Engineer: The target is a DUF3108 domain-containing protein from Paracoccaceae, possibly just one domain: MGRLRIMVLTLLLAAPASAGTDEAVFDLMLRGMRAGTLSFSAEEQDGRYAVNGRLESGGLVGMFKTTRYDVAARGSIQGRTPAAATYSERAARGDDRRETILTWTNGVPAVERSVPQRKRRSYDIEAQEQRGTVDPLSALYAALRDTAPGEECRLSLDIFDGRRLTRVALGEPTPSETGVTCKGEFRRVAGYSKEDLAEKSRFPFVVSFAPTDEGRMRAVRVTADTIYGQATLRRR

The starting design is a 74-residue minibinder: MFIFEMIAYLIIDAALVVFPMAIPMLKEDIKEAKENGDPEEYIKAVEREYKLSIRNLKQAKIDHEKYEYGFLND

This is the structural model for those sequences.
């Protein structure tokens, strides 16, 4: 009877090819001193994603100033391109607290919550004009998630954080001894004063990817030169 | 708030820890190098790092004040 063979083959074909969990912990370093930790946990299934992340101060820096951001994002994703649906942010620096909640409806963001209320500035942008943007955590996840070989540097996103528009893009891949590197750039686009844009509007960085045992490419390091020295996100 | 700027807050905080630690060490390194008769090129390199560290600490204090104001008001 061939029915048991068909059932076994069907179970093998039903193996979760689209399901995944991506968990990462990065140490944030300046000139080799640990400043804090960036972590995220993400699930993708059936073209949807949910990500939770945390950035917090650590070591001697944490003794100087406590900083903690708890963030969450949800949306749909095709390939590497997210379409944002919800974003929440709870931020603390010392005793000061902020909360931001954003939603996207038909690709158009809205600020659902921003506490404490921020002062209106002449250069503020309107959320309803920011169609096709993603939240900051969705962009981070898209940039740092495990990817298929050859897809590491295929990223270009407009990011709306509730008040400002930035752009992130990765450039041509470069082979390295341990994998692939992508030159990247954050760019301030709108919602910034003319003084801030004139001071600095482009922020170059490099992402390094290495192969996993499962044949994926994993982000293992992000580096940027700052006036204070090299800043590094190093994956544990 | 944009995640890149959250990282920038921590980098500025880190600079405010790193450079106060480095400055007295570099000052002592200069003194020791002169006393040992180390090469002039080495002494000049350490002196440049010392001066740069003082400038970077000053800038980090300015940047910290700006970002603290922005966190509360922007």

How does it sit?

Analyst: Every structure and binding change here is computed, not measured. The binder's first helix lies along the target's strands, with I7, L10 and I11 against target L28. Its second helix reaches target Y228 and R93.

Engineer: Swaps are in the binder, their contact partners belong to the target, and the template is the best design so far. Take I to F at position 12, Q to E at 59 and E to Y at 68. The originals touch Y228, I227 and K65/R93, respectively. Does this weaken or strengthen binding?

Analyst: Weakens, in the prediction. Tyrosine hydrogen-bonds to D96 but gives up both salt bridges, a likely cost.

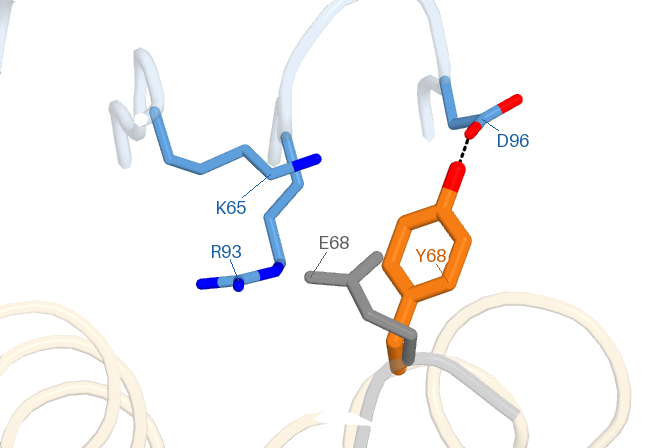
E to Y at position 68 near target K65, R93 and D96, with the old side chain gray, the new orange and the target blue. In every panel, a dashed line is a polar contact in that particular model; the description keeps to bonds found in a majority of the models.

Engineer: E to D at position 5, I to K at 7, A to W at 15. These pair with R164/R188, pack against L28/L55 and touch Y228. Good idea or bad?

Analyst: Bad idea; predicted binding drops. The pose shifts and lysine turns toward D196 and E199, probably because charge suits the hydrophobic L28 patch poorly.

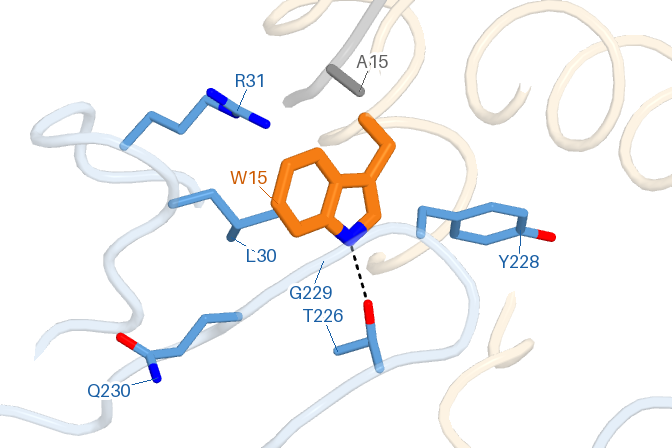
A to W at position 15, near target L30, R31 and Y228.

Engineer: V to K at position 17, E to D at 68, F to T at 71. Valine nestles against M33, L60, V61 and F64, glutamate pairs with K65/R93, and phenylalanine covers A91, A92 and R93. Is binding impaired?

Analyst: Yes, severely, by prediction. No reliable pose emerges. Adding charge to one hydrophobic contact while shrinking another may be responsible.

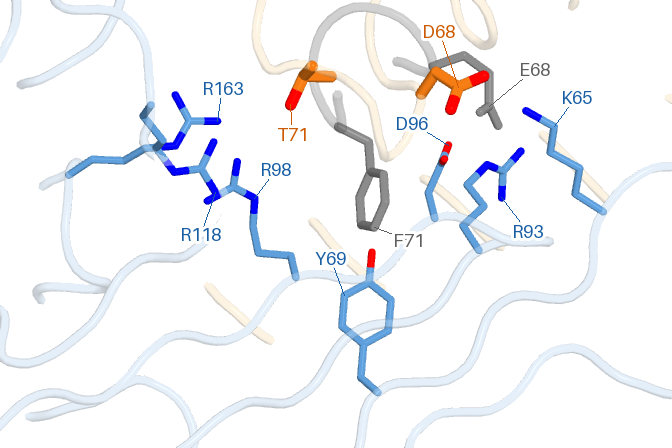
F to T at position 71 and E to D at 68, near target K65, R93 and R98.

Engineer: D to E at position 13, F to L at 19, N to L at 56. Currently they pair with R93, touch R31/Y228 and hydrogen-bond to I227's backbone. Better, worse or the same?

Analyst: Predicted better, so this becomes the template. Glutamate keeps the R93 bridge and reaches V61, while the leucine at 56 packs against I227 and Y228. That added nonpolar contact may outweigh position 19 pulling away.

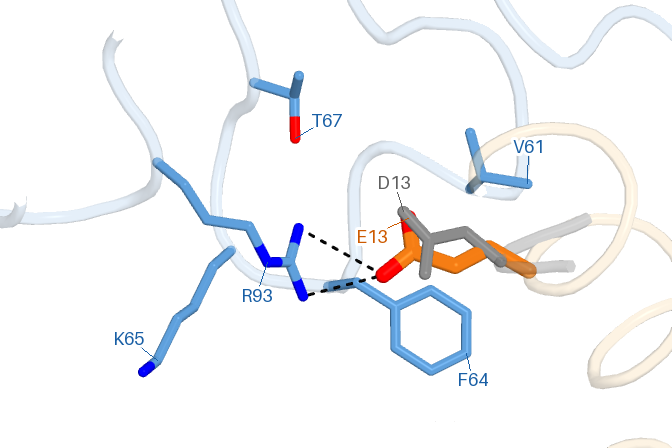
D to E at position 13, near target V61, F64 and R93.

Engineer: M to E at position 1, I to V at 7, A to D at 15. Methionine's backbone bonds to Y69; the others touch L28/L55 and Y228. Harmful or helpful?

Analyst: Very harmful, apparently, with no trustworthy predicted pose. Aspartate may be hard to bury against Y228, and valine fills less space.

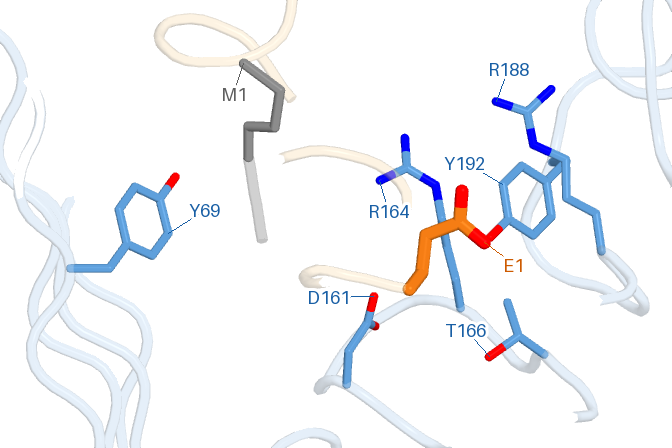
M to E at position 1, laid onto the earlier pose near target Y69, D161 and R164.

Engineer: F to W at position 4, E to W at 13, A to Y at 60. These contact P136/I159/F186, V61/F64/R93 and Y228. Weaker or stronger?

Analyst: Far weaker, as modelled, and the placement is uncertain. Larger rings plausibly crowd the interface.

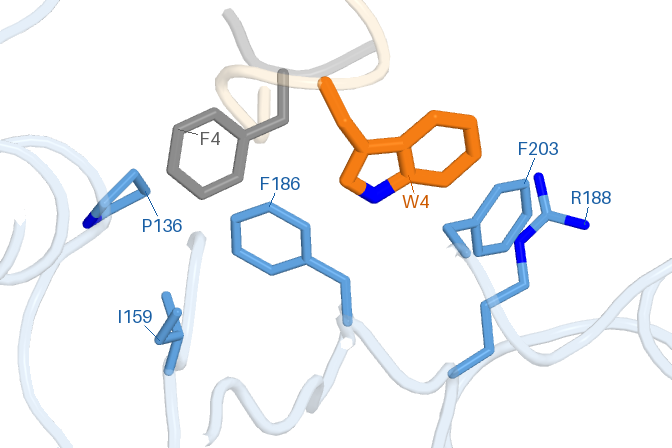
F to W at position 4, near target P136, I159 and F186.

Engineer: F to W at position 2, I to M at 7, I to M at 12. Phenylalanine touches T100, R118, D161 and R163; the isoleucines meet L28/L55 and graze Y228. A good idea?

Analyst: A bad one; predicted affinity plunges. Tryptophan moves onto P136, I159 and F186, and position 4 loses P136, suggesting competition for space.

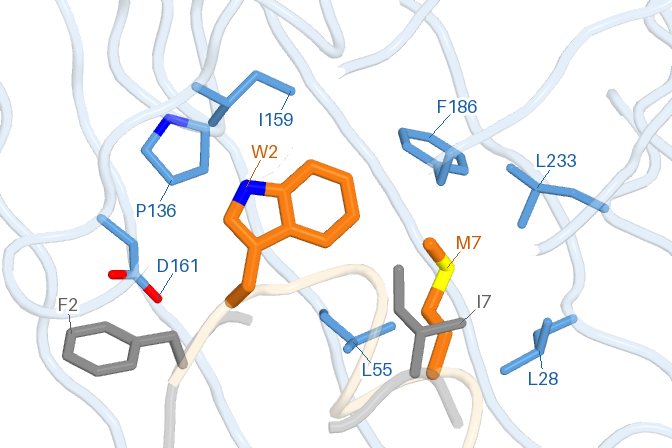
F to W at position 2 and I to M at 7, near target L28, L55, P136 and F186.

Engineer: M to L at position 1, M to Y at 21, A to I at 60. The originals bond to Y69, brush M33 and sit against Y228. Does binding suffer?

Analyst: Heavily, the prediction says. Leucine relocates to D161, T166 and F186, and tyrosine finds no lasting partner. Isoleucine loses the backbone hydrogen bond to Y228, perhaps through bulk.

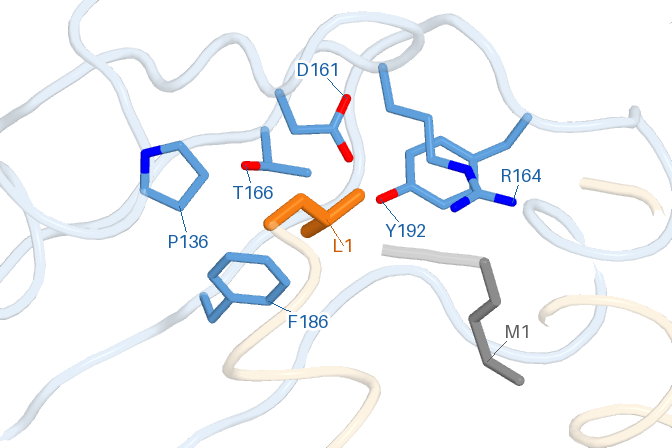
M to L at position 1 near target D161, T166 and F186, with the old binder laid onto the new pose.

Engineer: F to L at position 2, I to L at 3, E to S at 68. They contact D161 and nearby arginines, L55/Y69/V71, and K65/R93. How does this candidate compare?

Analyst: Predicted worse. Position 3 loses V71, and serine hardly reaches R93. The missing salt bridges probably contribute.

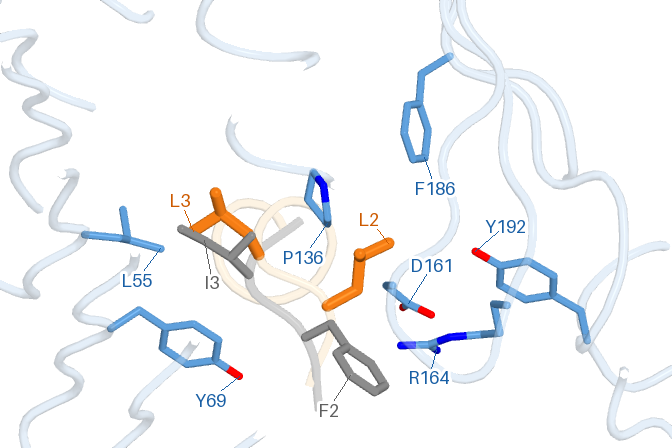
F to L at position 2 and I to L at 3, near target L55, Y69, P136 and D161.

Engineer: F to W at position 2, F to P at 4, L to M at 19. These touch the D161 region, pack against P136/I159/F186 and skim R31/Y228. Helpful or harmful?

Analyst: Predicted to be very harmful. Proline retains only F186 and may distort the helix, while tryptophan takes over P136 and I159.

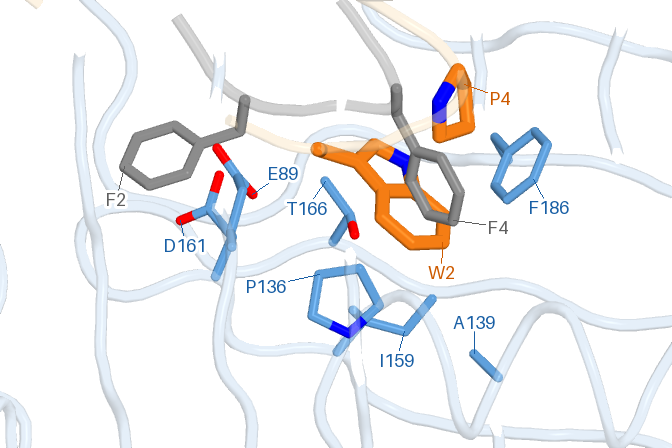
F to W at position 2 and F to P at 4, near target P136, I159 and F186.

Engineer: F to W at position 2, Y to T at 9, E to A at 13. Phenylalanine lies by D161; the others both bond to R93. Does binding strengthen or weaken?

Analyst: It is expected to weaken. Threonine still touches R93, but the hydrogen bond and salt bridge disappear. Tryptophan shifts toward P136 and F186, so the cause could be shared.

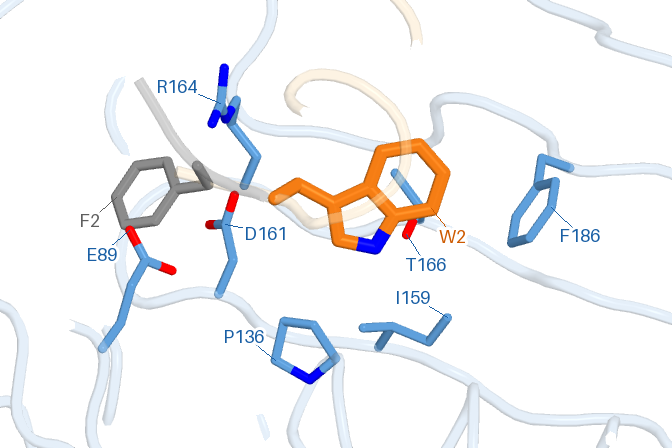
F to W at position 2, near target P136, D161 and F186.

Engineer: F to L at position 4, L to F at 10, E to F at 68. The originals meet P136/I159/F186, L28/L55/S57 and K65/R93. Good or bad?

Analyst: Bad; computed binding falls sharply. The ring at 10 adds E56 and T67, but position 4 loses P136 and I159, and 68 its bridges, which likely matters more.

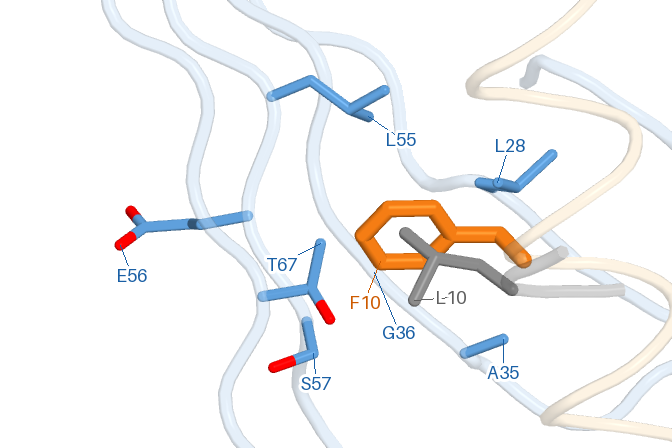
L to F at position 10, near target L28, L55 and T67.

Engineer: L to H at position 10, M to F at 21, D to R at 63. These pack against L28/L55/S57, graze M33 and hydrogen-bond to Y228. Is binding impaired?

Analyst: Yes, greatly, as predicted. Histidine bonds to S57's backbone but leaves L55, and arginine trades Y228 for E199. The new polar contacts seem poor compensation.

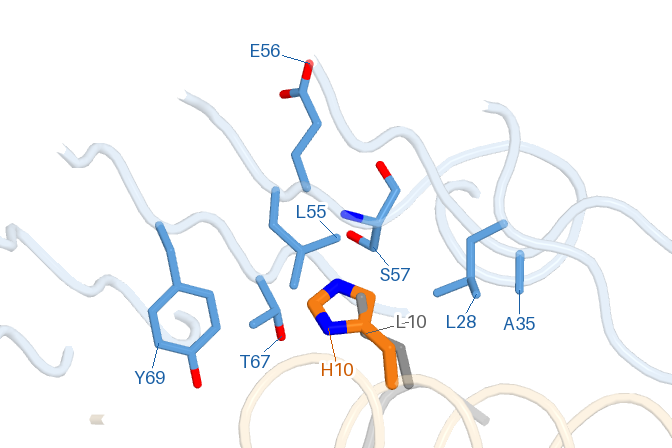
L to H at position 10, near target L28, L55 and S57.

Engineer: I to L at position 11, L to K at 19, E to Q at 68. They touch L28/L30/A231, skim R31/Y228 and pair with K65/R93. Better, worse or unchanged?

Analyst: Predicted far worse. Leucine keeps the same partners, so charge is the likelier cause: lysine sits near positive R31, and glutamine offers R93 and D96 only hydrogen bonds.

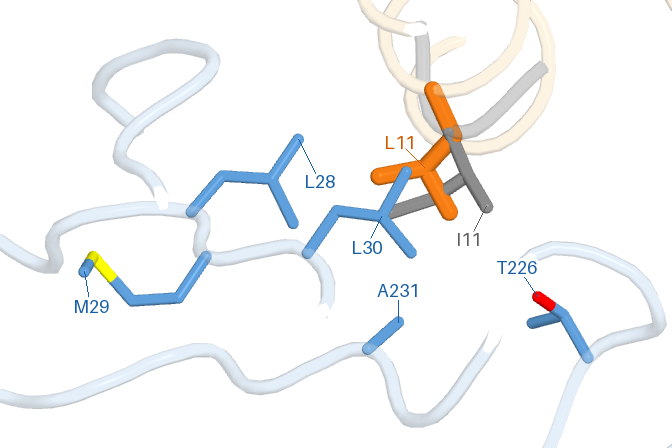
I to L at position 11, near target L28, L30 and A231.

Engineer: Y to F at position 9, A to D at 22, F to W at 71. Tyrosine bonds to R93, alanine has no steady partner, and phenylalanine spans Y69, A91–R93, D96 and R98. Harmful or helpful?

Analyst: Helpful, the model suggests, making this the template. Aspartate pairs with R31, and tryptophan keeps the packing while hydrogen-bonding to D96 and, through its backbone, R98. Either could explain the gain. Position 9 still rests on R93 without its hydroxyl.

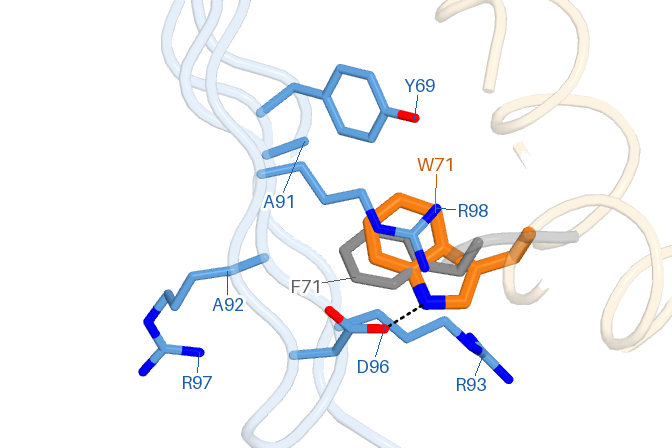
F to W at position 71, near target Y69, R93, D96 and R98.

Engineer: E to Y at position 13, D to W at 22, D to W at 74. These acids pair with R93, R31 and R118/R164. Stronger or weaker?

Analyst: Much weaker, by prediction. The tryptophan at 74 finds R98, P116 and R118, but that apparently cannot replace the lost salt bridges.

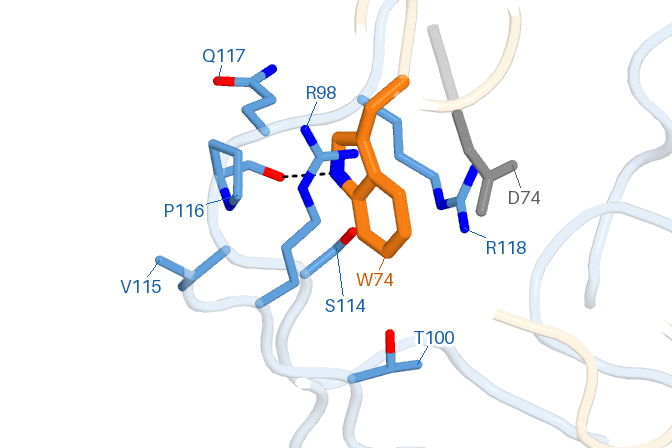
D to W at position 74, near target R98, P116 and R118.

Engineer: M to F at position 1, F to N at 2, I to K at 62. Methionine's backbone bonds to Y69, phenylalanine now touches P136/I159/D161/T166, and isoleucine has no regular partner. Good idea or bad?

Analyst: Neither, really. Predicted binding holds about steady, and the template stays. The Y69 bond survives, lysine stays clear of the target, and asparagine's hydrogen bond to D161 may offset lost packing.

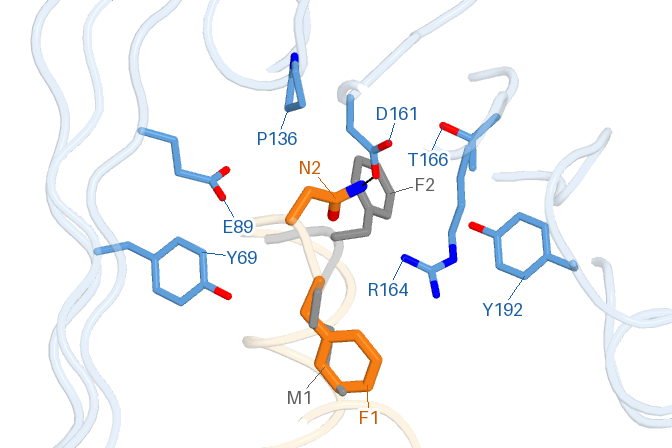
F to N at position 2 and M to F at 1, near target Y69, P136 and D161.

Engineer: Which design comes out on top?

Analyst: The one carrying F9, E13, L19, D22, L56 and W71, predicted to bind far better than the start, in a confident pose: MFIFEMIAFLIIEAALVVLPMDIPMLKEDIKEAKENGDPEEYIKAVEREYKLSIRLLKQAKIDHEKYEYGWLND

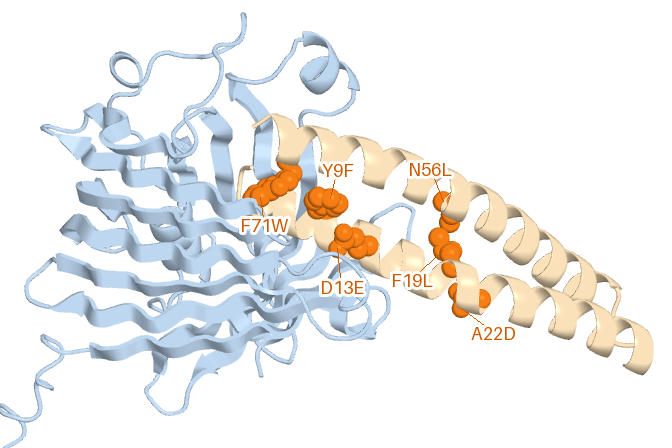
The final complex, with the target pale blue, the binder pale orange and changed side chains as orange spheres.

Engineer: So what does this target want?

Analyst: The swaps come in groups, so individual credit is uncertain. The predictions favor a hydrophobic binder face: I3, I7, L10 and I11 over the target's L28/L55 region, F4 against F186, and V17 by L60. Small alanines at 15 and 60, with L56, suit target Y228, and W71 suits the surface around R93.

Around that core they favor acids facing the target's positive residues: E5 with R188, E13 with R93, D22 with R31, E68 with K65/R93, and D74 with R118/R164. They disfavor removing those charges, putting polar groups in the core, replacing F4, and adding bulk at 2, 15 or 60.